# Mutating a minibinder against a Nocardioides TadE-like protein

The target is a TadE-like domain-containing protein from Nocardioides.

Target sequence: MPLLFLILFGTLQYGFYFFSLQAGNQAAREAARRAAVGDMPTCTAFVDYVKSRVGRANFGNTITVKRTYTNAAPNTLPATEVGDLVTVTVSYRSIDMNVPFIPTPGGTAQIETSADTRVERVEALPAVAPETCS

Starting binder: DKEKEKEELKKQITITIILIIIDLSILEFLLKKPPSKETEFEIKLAIITIIILIINLKAQIENLKELEQ

Backbone model:
């Protein structure tokens, strides 16, 4: 029965990894939509929102959040305008169960997800170039 | 880009389906065994893992549909 337990725990490990990956993808997409309408203008509020959307899918591991703005028009920098691209990147580790003889998904169970959307409103947006939130 | 993200997602879907098939085969094998504390735990673990994998598969397919729009 040791082989059976290895296979069951191996598939459970992959289940947790895919769960974390889906949670990260969803958190990034929802955070990007919120940023696009000028919600959560402070970096602290934005990071807290992303962490709440990840929930427990990070298994207590540190979550790194990046929010960057890319201007659609090259003539005016660093001001953020409607039509600019906002990119949100969410990074963290999933759980690593160290199942013997079975490779850990993502190498070290590392998750890195991102989402892009266009800025729709500029109220309460930062007036300056891309920043890293942590 | 969008095409790379679709290919990666299709790979994830394929892996998830394979894992479900593996766990269903294990569950069928365990259900043929006489009841014991160890067998009951293995059955519960298999069922929980299959449920997690099915939820993941549904989410993966929905994400793929969004990318194809």
């Amino acid at each position: 029965m040791p082989l059976l337990f290895l296979i069951l725990f191996g598939t459970l490990q992959y289940g947790f990894y895919f769960f974390s990956l889906q949670a990260g993808n969803q958190a990034a997409r929802e955070a990007a939509r919120r940023a696009a309408v000028g919600d959560m203008p402070t970096c602290t509020a934005f990071v807290d929102y992303v962490k709440s959307r990840v929930g427990r899918a990070n298994f207590g591991n540190t979550i790194t959040v990046k929010r960057t703005y890319t201007n659609a028009a090259p003539n005016t920098l660093p001001a953020t305008e409607v039509g600019d691209l906002v990119t949100v990147t969410v990074s963290y580790r999933s759980i690593d169960m160290n199942v013997p003889f079975i490779p850990t998904p993502g190498g070290t169970a590392q998750i890195e997800t991102s989402a892009d959307t266009r800025v729709e409103r500029v109220e309460a947006l930062p007036a300056v170039a891309p920043e890293t939130c942590s | 880009d969008k095409e790379k993200e679709k290919e990666e997602l299709k790979k994830q879907i394929t892996i998830t389906i394979i894992l479900i098939i593996i766990d269903l085969s294990i569950l069928e094998f365990l259900l043929k065994k006489p009841p014991s504390k160890e067998t009951e735990f293995e059955i519960k673990l298999a069922i929980i893992t299959i449920i997690i994998l099915i939820i993941n598969l549904k989410a993966q397919i929905e994400n793929l549909k969004e990318l194809e729009q």

All structures and binding outcomes here are computational predictions, untested by experiment.

## L53H

Problem: What happens when histidine replaces Leu53 in the binder's second helix?

Solution: The variant is predicted to bind more tightly and becomes the current lead. Leu53 only grazes target Thr11 and Gly15, whereas His53 hydrogen-bonds to the Thr11 backbone and rests against target Tyr14. A ring that can both pack and hydrogen-bond probably suits this spot. Elsewhere, binder Gln12 gains a hydrogen bond to target Gln22.

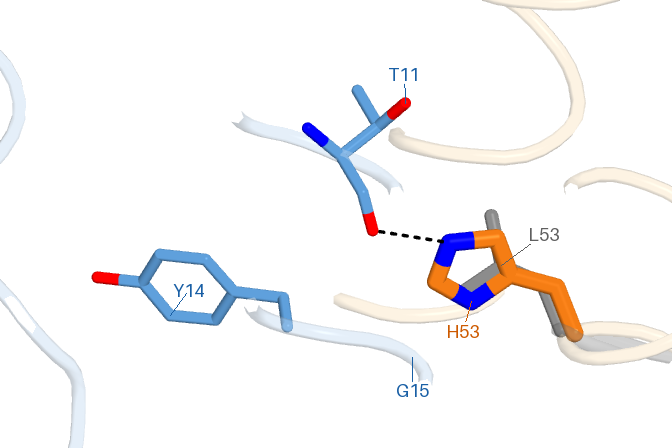
L53H, with the old side chain gray, the new one orange, and target Thr11, Tyr14 and Gly15 blue. Only one of the repeated predictions is pictured each time, with dashes for its possible hydrogen bonds; a bond that most other predictions lack is treated as absent in the text.

## K65E

Problem: Does reversing a charge late in the binder's second helix matter?

Solution: Predicted binding is essentially unchanged, so Lys65 stays. Neither lysine nor glutamate makes lasting contact with the target, which likely explains the indifference.

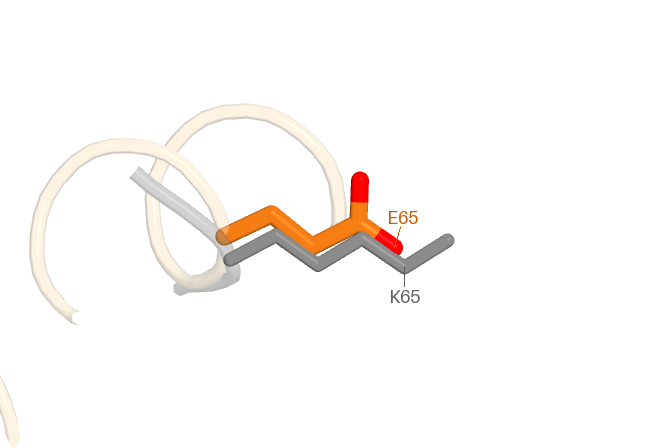
K65E, with no target residue near enough to draw.

## L19V, F41V and T49W

Problem: How does the binder fare with two smaller side chains and one much larger?

Solution: It is predicted to bind far more weakly, and the mutations are dropped. In the current lead, Leu19 touches target Thr11 and Tyr14, Phe41 meets target Phe5, and Thr49 sits against target Thr11 and Leu12. The variant has no reliable bound structure, so lost packing and crowding by tryptophan are only possible causes.

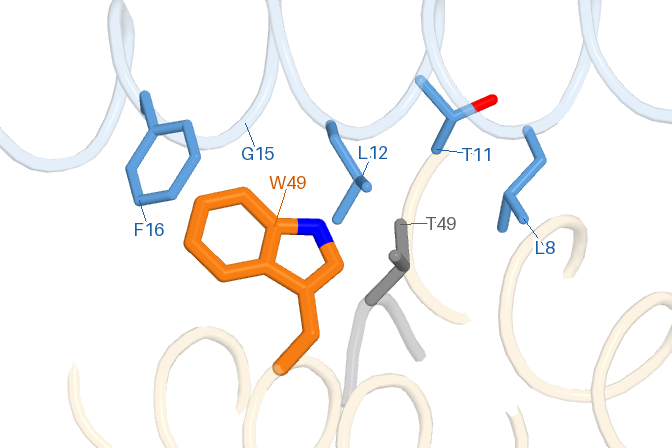
T49W beside target Leu8, Thr11, Leu12, Gly15 and Phe16.

## I15Q, L30V and Q60M

Problem: What comes of glutamine and valine in the first helix, plus methionine in the second?

Solution: Together they are expected to help, and all three join the current lead. Binder Met60 packs against target Phe18 and Gln22, which Gln60 merely brushes. Binder Gln15 keeps isoleucine's contact with Phe18, and Val30, like leucine, hardly reaches target Leu4. Flexible, nonpolar methionine against an aromatic ring is a plausible benefit, but no variant isolates it.

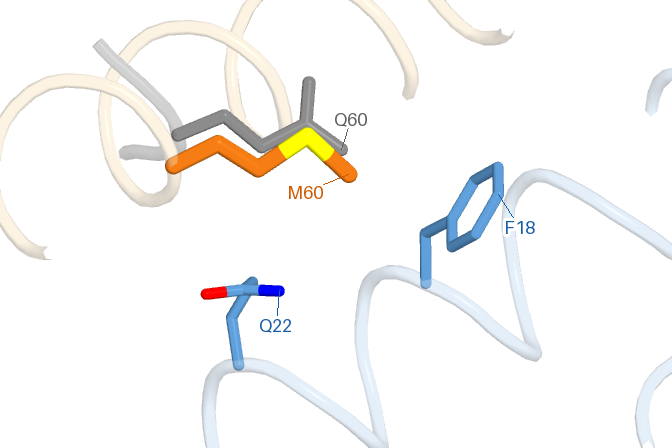
Q60M beside target Phe18 and Gln22.

## I22V, E42R and A59P

Problem: What if a shorter side chain in the first helix accompanies arginine and proline in the second?

Solution: This variant is predicted to bind more weakly and is set aside. Binder Arg42 keeps glutamate's contacts with target Phe5 and Leu8, adding target Leu4 and a hydrogen bond to the Met1 backbone. Binder Val22 loses a faint contact with target Thr11, while Pro59 touches target Gln22 as alanine does. These contacts hardly explain the decline, though proline's tendency to disrupt helices might.

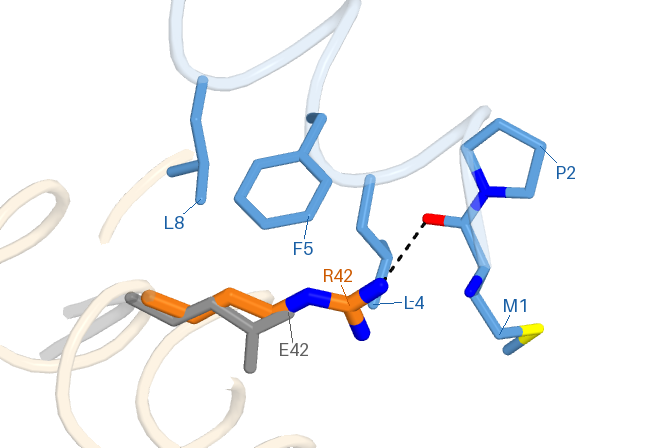
E42R beside target Met1, Pro2, Leu4, Phe5 and Leu8.

## H53F, M60L and E66Q

Problem: How do phenylalanine, leucine and glutamine work along the second helix?

Solution: They are expected to hurt badly, so the current lead stands. The mutations remove binder His53's hydrogen bond to target Thr11 and binder Glu66's salt bridge with target Arg29, and reshape the side chain facing target Phe18 and Gln22. Losing those polar links may be costly, but there is no dependable model of the complex to check.

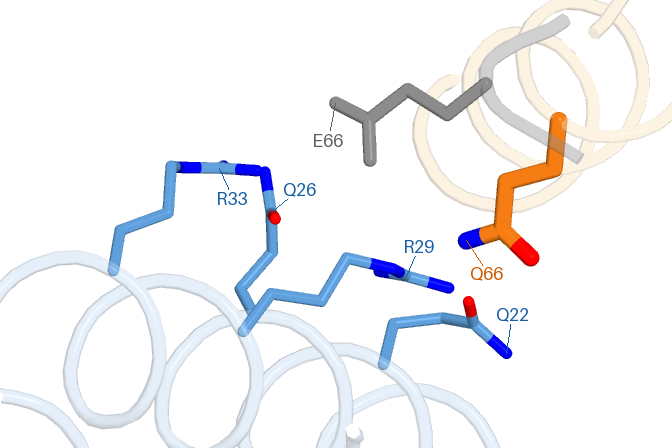
E66Q, with the variant overlaid on the earlier design's pose, near target Gln22, Gln26, Arg29 and Arg33.

## F29D, F41N and N63D

Problem: What follows when two binder phenylalanines turn polar and an asparagine turns acidic?

Solution: Much weaker binding is predicted, and nothing is kept. In the current lead, Phe29 covers target Leu4, Phe41 meets target Phe5 and Phe9, and Asn63 hydrogen-bonds to target Gln22 and Arg29. The variant cannot be placed with confidence. Small polar groups probably match those greasy residues poorly, and aspartate lacks asparagine's hydrogen-bond donor.

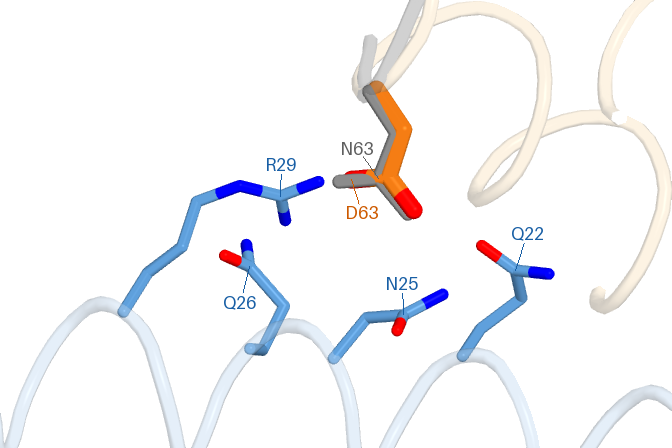
N63D, with the variant overlaid on the earlier design's pose, near target Gln22, Asn25, Gln26 and Arg29.

## T49L

Problem: What does leucine do in place of binder Thr49, midway along the second helix?

Solution: The mutation is expected to hurt, so threonine stays. Thr49 contacts target Thr11 and Leu12, while Leu49 shifts to target Leu8 and Leu12. Some contacts appear elsewhere, but the first helix loses packing against target Leu4, Thr11 and Tyr14. Extra bulk may disturb the fit, which would also agree with the variant containing T49W.

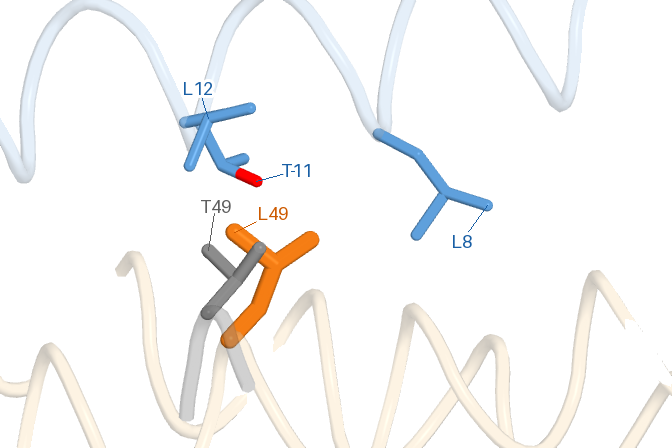
T49L beside target Leu8, Thr11 and Leu12.

## L45K

Problem: How does lysine compare with Leu45 in the binder's second helix?

Solution: The variant is predicted to bind far more weakly and is discarded. Leu45 nestles against target Leu8 and Phe9, and with lysine no convincing complex emerges. The likely reason is the cost of burying a charge against nonpolar side chains.

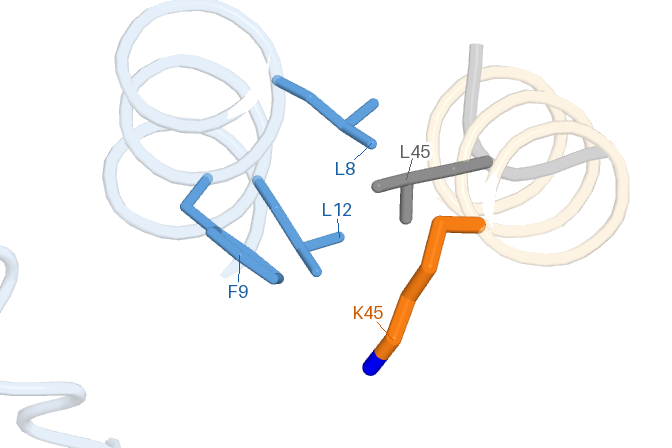
L45K beside target Leu8, Phe9 and Leu12.

## I26M

Problem: Does swapping binder Ile26 for unbranched methionine make a difference?

Solution: Binding is expected to stay about the same, and Ile26 remains. From the first helix, both side chains reach target Leu4, Ile7 and Leu8, suggesting that this patch accepts more than one hydrophobic shape.

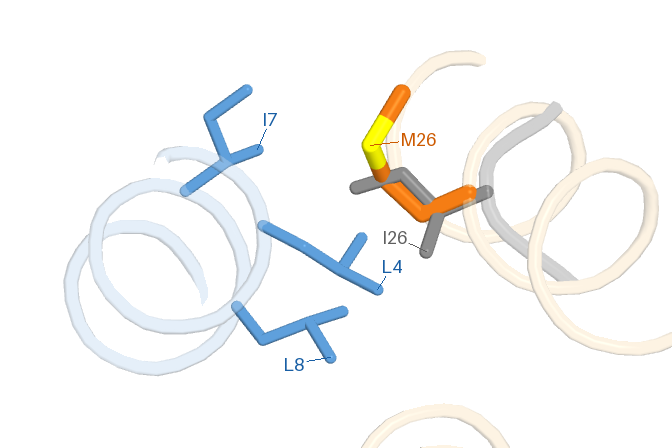
I26M beside target Leu4, Ile7 and Leu8.

## F29L

Problem: What if Phe29, late in the binder's first helix, becomes leucine?

Solution: The prediction hardly moves, so Phe29 is retained. Either residue lies against target Leu4, where an aromatic ring appears unnecessary.

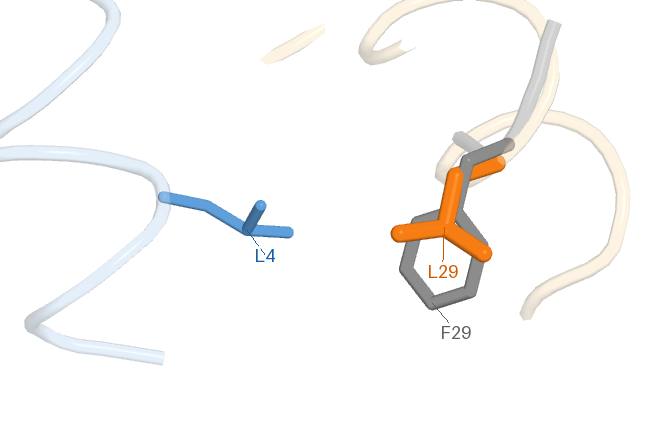
F29L beside target Leu4.

## E42R

Problem: What does arginine at binder position 42 do on its own?

Solution: It is predicted to be neutral and is not adopted. Arg42 preserves glutamate's packing against target Phe5 and Leu8 and adds a hydrogen bond to the target Met1 backbone, without evident benefit. This points toward I22V, A59P or the combination as the source of the earlier decline.

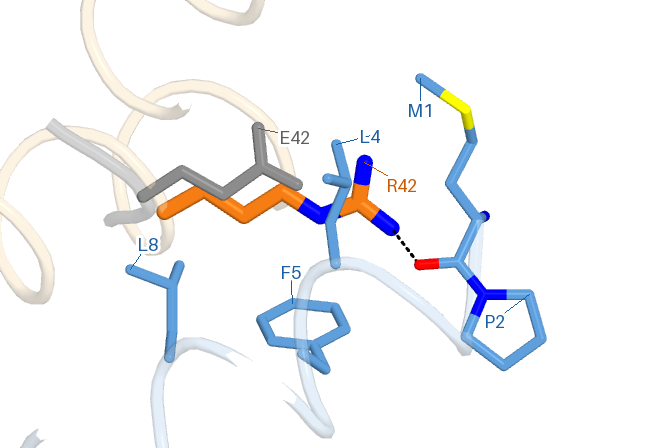
E42R as a single mutation, near target Met1, Pro2, Leu4, Phe5 and Leu8.

## D23T, F29E and N56Q

Problem: What results from moving a negative charge along the first helix and lengthening an amide in the second?

Solution: The set is expected to hurt severely and is left behind. In the current lead, Asp23 hydrogen-bonds to target Thr11, Phe29 touches target Leu4, and Asn56 hydrogen-bonds to the backbone of target Gly15 and Phe19. No trustworthy pose is found for the variant. Altered reach could break those bonds, and a charge may suit Leu4 poorly, but the effects cannot be separated.

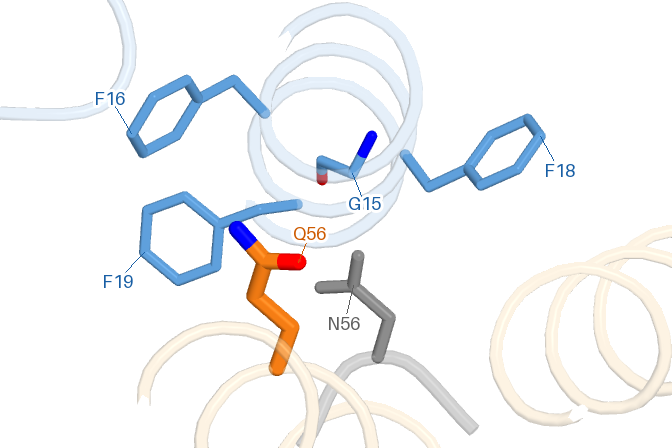
N56Q beside target Gly15, Phe16, Phe18 and Phe19.

## T16F, I26M and F41A

Problem: How does the binder respond to gaining one aromatic ring and losing another, alongside I26M?

Solution: It is predicted to bind much more weakly, leaving the current lead in place. Binder Thr16 only skims target Phe18, while binder Phe41 packs against target Phe5 and Phe9. The variant's placement is uncertain. Since I26M alone is neutral, suspicion falls on added bulk at position 16, the missing ring at 41, or both.

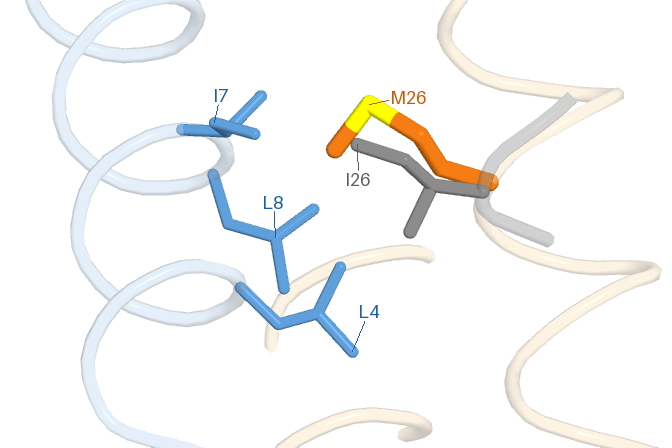
I26M within the triple variant, near target Leu4, Ile7 and Leu8.

## V30Y

Problem: What does a large tyrosine do at binder position 30, near the end of the first helix?

Solution: Expected binding is about level, so Val30 stays. Tyr30 packs against target Leu4, which valine scarcely reaches, but binder Ile26 loses its own Leu4 contact amid other shifts. The gains and losses may cancel.

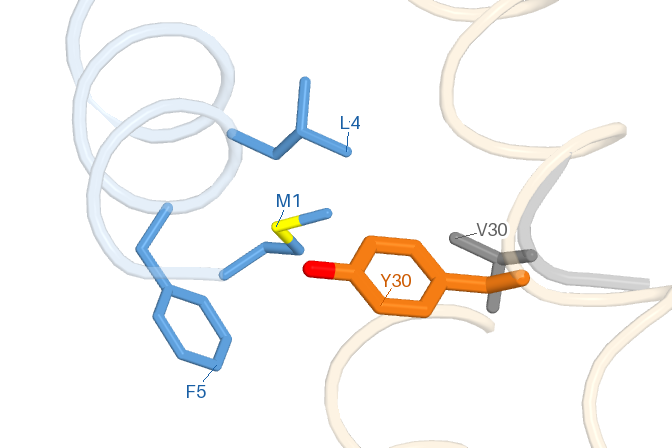
V30Y beside target Met1, Leu4 and Phe5.

## K4E, T39V and I52L

Problem: What about a charge reversal in the first helix, with valine and leucine in the second?

Solution: This variant is predicted to bind more tightly and becomes the current lead. Binder Leu52 keeps isoleucine's contacts with target Gly15 and Phe16 and adds target Phe19, although binder His53 loses contact with target Tyr14. Binder positions 4 and 39 have no persistent target contact before or after. Leucine's branching may fit the aromatic patch better, but indirect help from the other mutations remains possible.

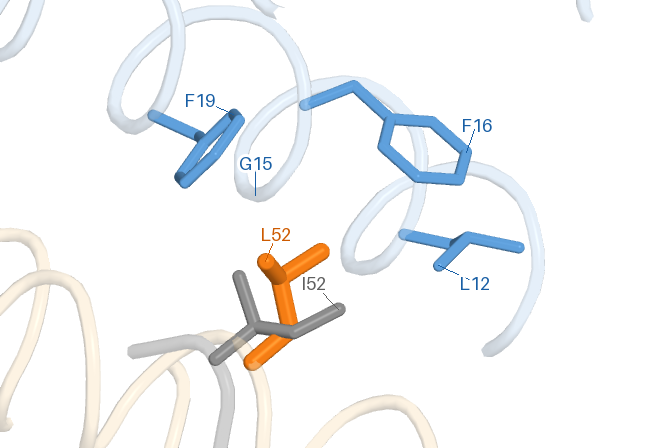
I52L beside target Leu12, Gly15, Phe16 and Phe19.

## E38I, L45A and L52E

Problem: What happens when the second helix trades one glutamate for another and Leu45 shrinks?

Solution: The combination is expected to hurt greatly and is rejected. Binder Ile38 still touches target Phe5 but loses glutamate's hydrogen bond to target Met1, and binder Ala45 keeps target Leu8 but loses Phe9. Binder Glu52 gains a hydrogen bond to the target Phe16 backbone while giving up target Phe19, as does the hydrogen bond from binder Asn56. Reduced packing and a charge among aromatic rings probably outweigh the new bond.

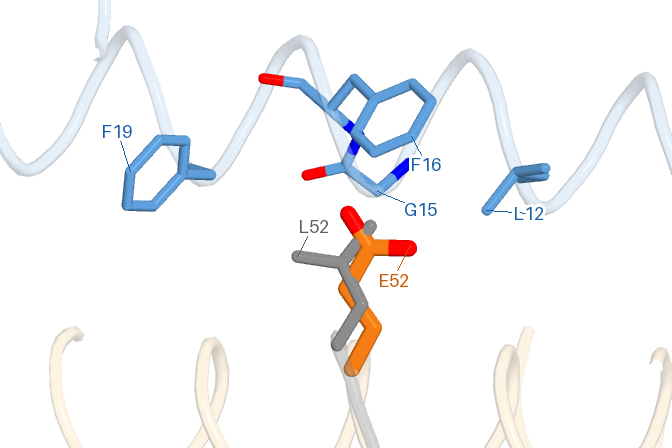
L52E beside target Leu12, Gly15, Phe16 and Phe19.

## N56Y

Problem: How does tyrosine perform in place of Asn56 in the binder's second helix?

Solution: The variant is predicted to bind far more weakly, so Asn56 stays. Asparagine hydrogen-bonds to the backbone of target Gly15 and Phe19 while tucking against target Phe18 and Phe19. Tyrosine yields no credible bound arrangement, probably because it is too large to sit this close to the backbone and cannot reproduce those bonds.

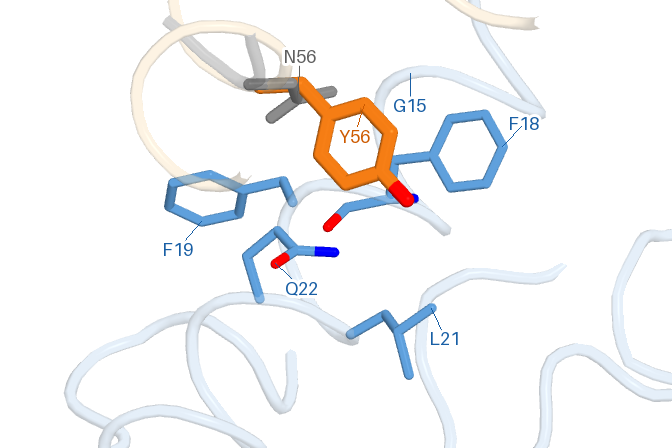
N56Y, with the variant overlaid on the earlier design's pose, near target Gly15, Phe18, Phe19, Leu21 and Gln22.

## The final design

The best design carries K4E, I15Q, L30V, T39V, I52L, L53H and Q60M, and is predicted to bind far more tightly than the starting binder.

Final sequence: DKEEEKEELKKQITQTIILIIIDLSILEFVLKKPPSKEVEFEIKLAIITIILHIINLKAMIENLKELEQ

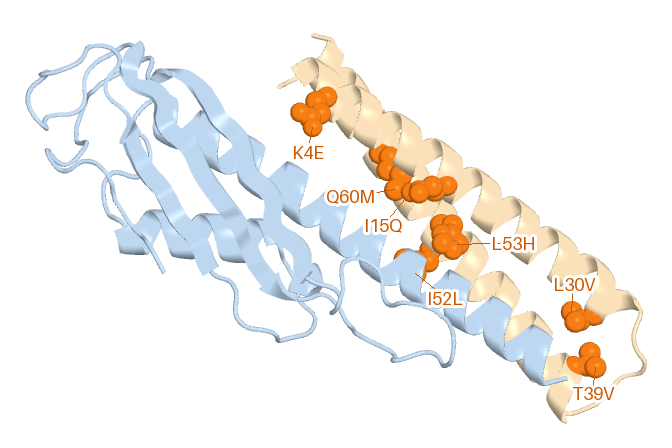
The final complex, with the target pale blue, the binder pale orange, and side chains that differ from the start as orange spheres.

## What this target wants from a binder

The predictions favor hydrophobic side chains along the target's nonpolar helix. Binder Ile26 covers target Leu4, Ile7 and Leu8, and binder Leu19 meets target Thr11 and Tyr14. Binder Phe41 and Leu45 cover target Phe5, Leu8 and Phe9, while binder Leu52 and Met60 reach target Phe16, Phe18 and Phe19. There is latitude at binder positions 26, 29 and 30, which accept methionine, leucine and tyrosine respectively, and at 42 and 65, which accept either charge.

The models also favor well-placed polar residues: compact Thr49 on the binder, His53 and Asn56 bonding to the target backbone, and Asp23 bonding to target Thr11. At the site's polar end, binder Gln12, Asn63 and Glu66 supply amides and a negative charge for target Gln22, Gln26, Arg29 and Arg33.

The clearest things to avoid are lysine at binder position 45 and bulky residues at 49 or 56, each predicted to weaken binding as a single mutation. Shrinking Phe41, placing an acid at 29 or 52, and putting proline in the second helix also look unfavorable, though that evidence comes only from combined mutations.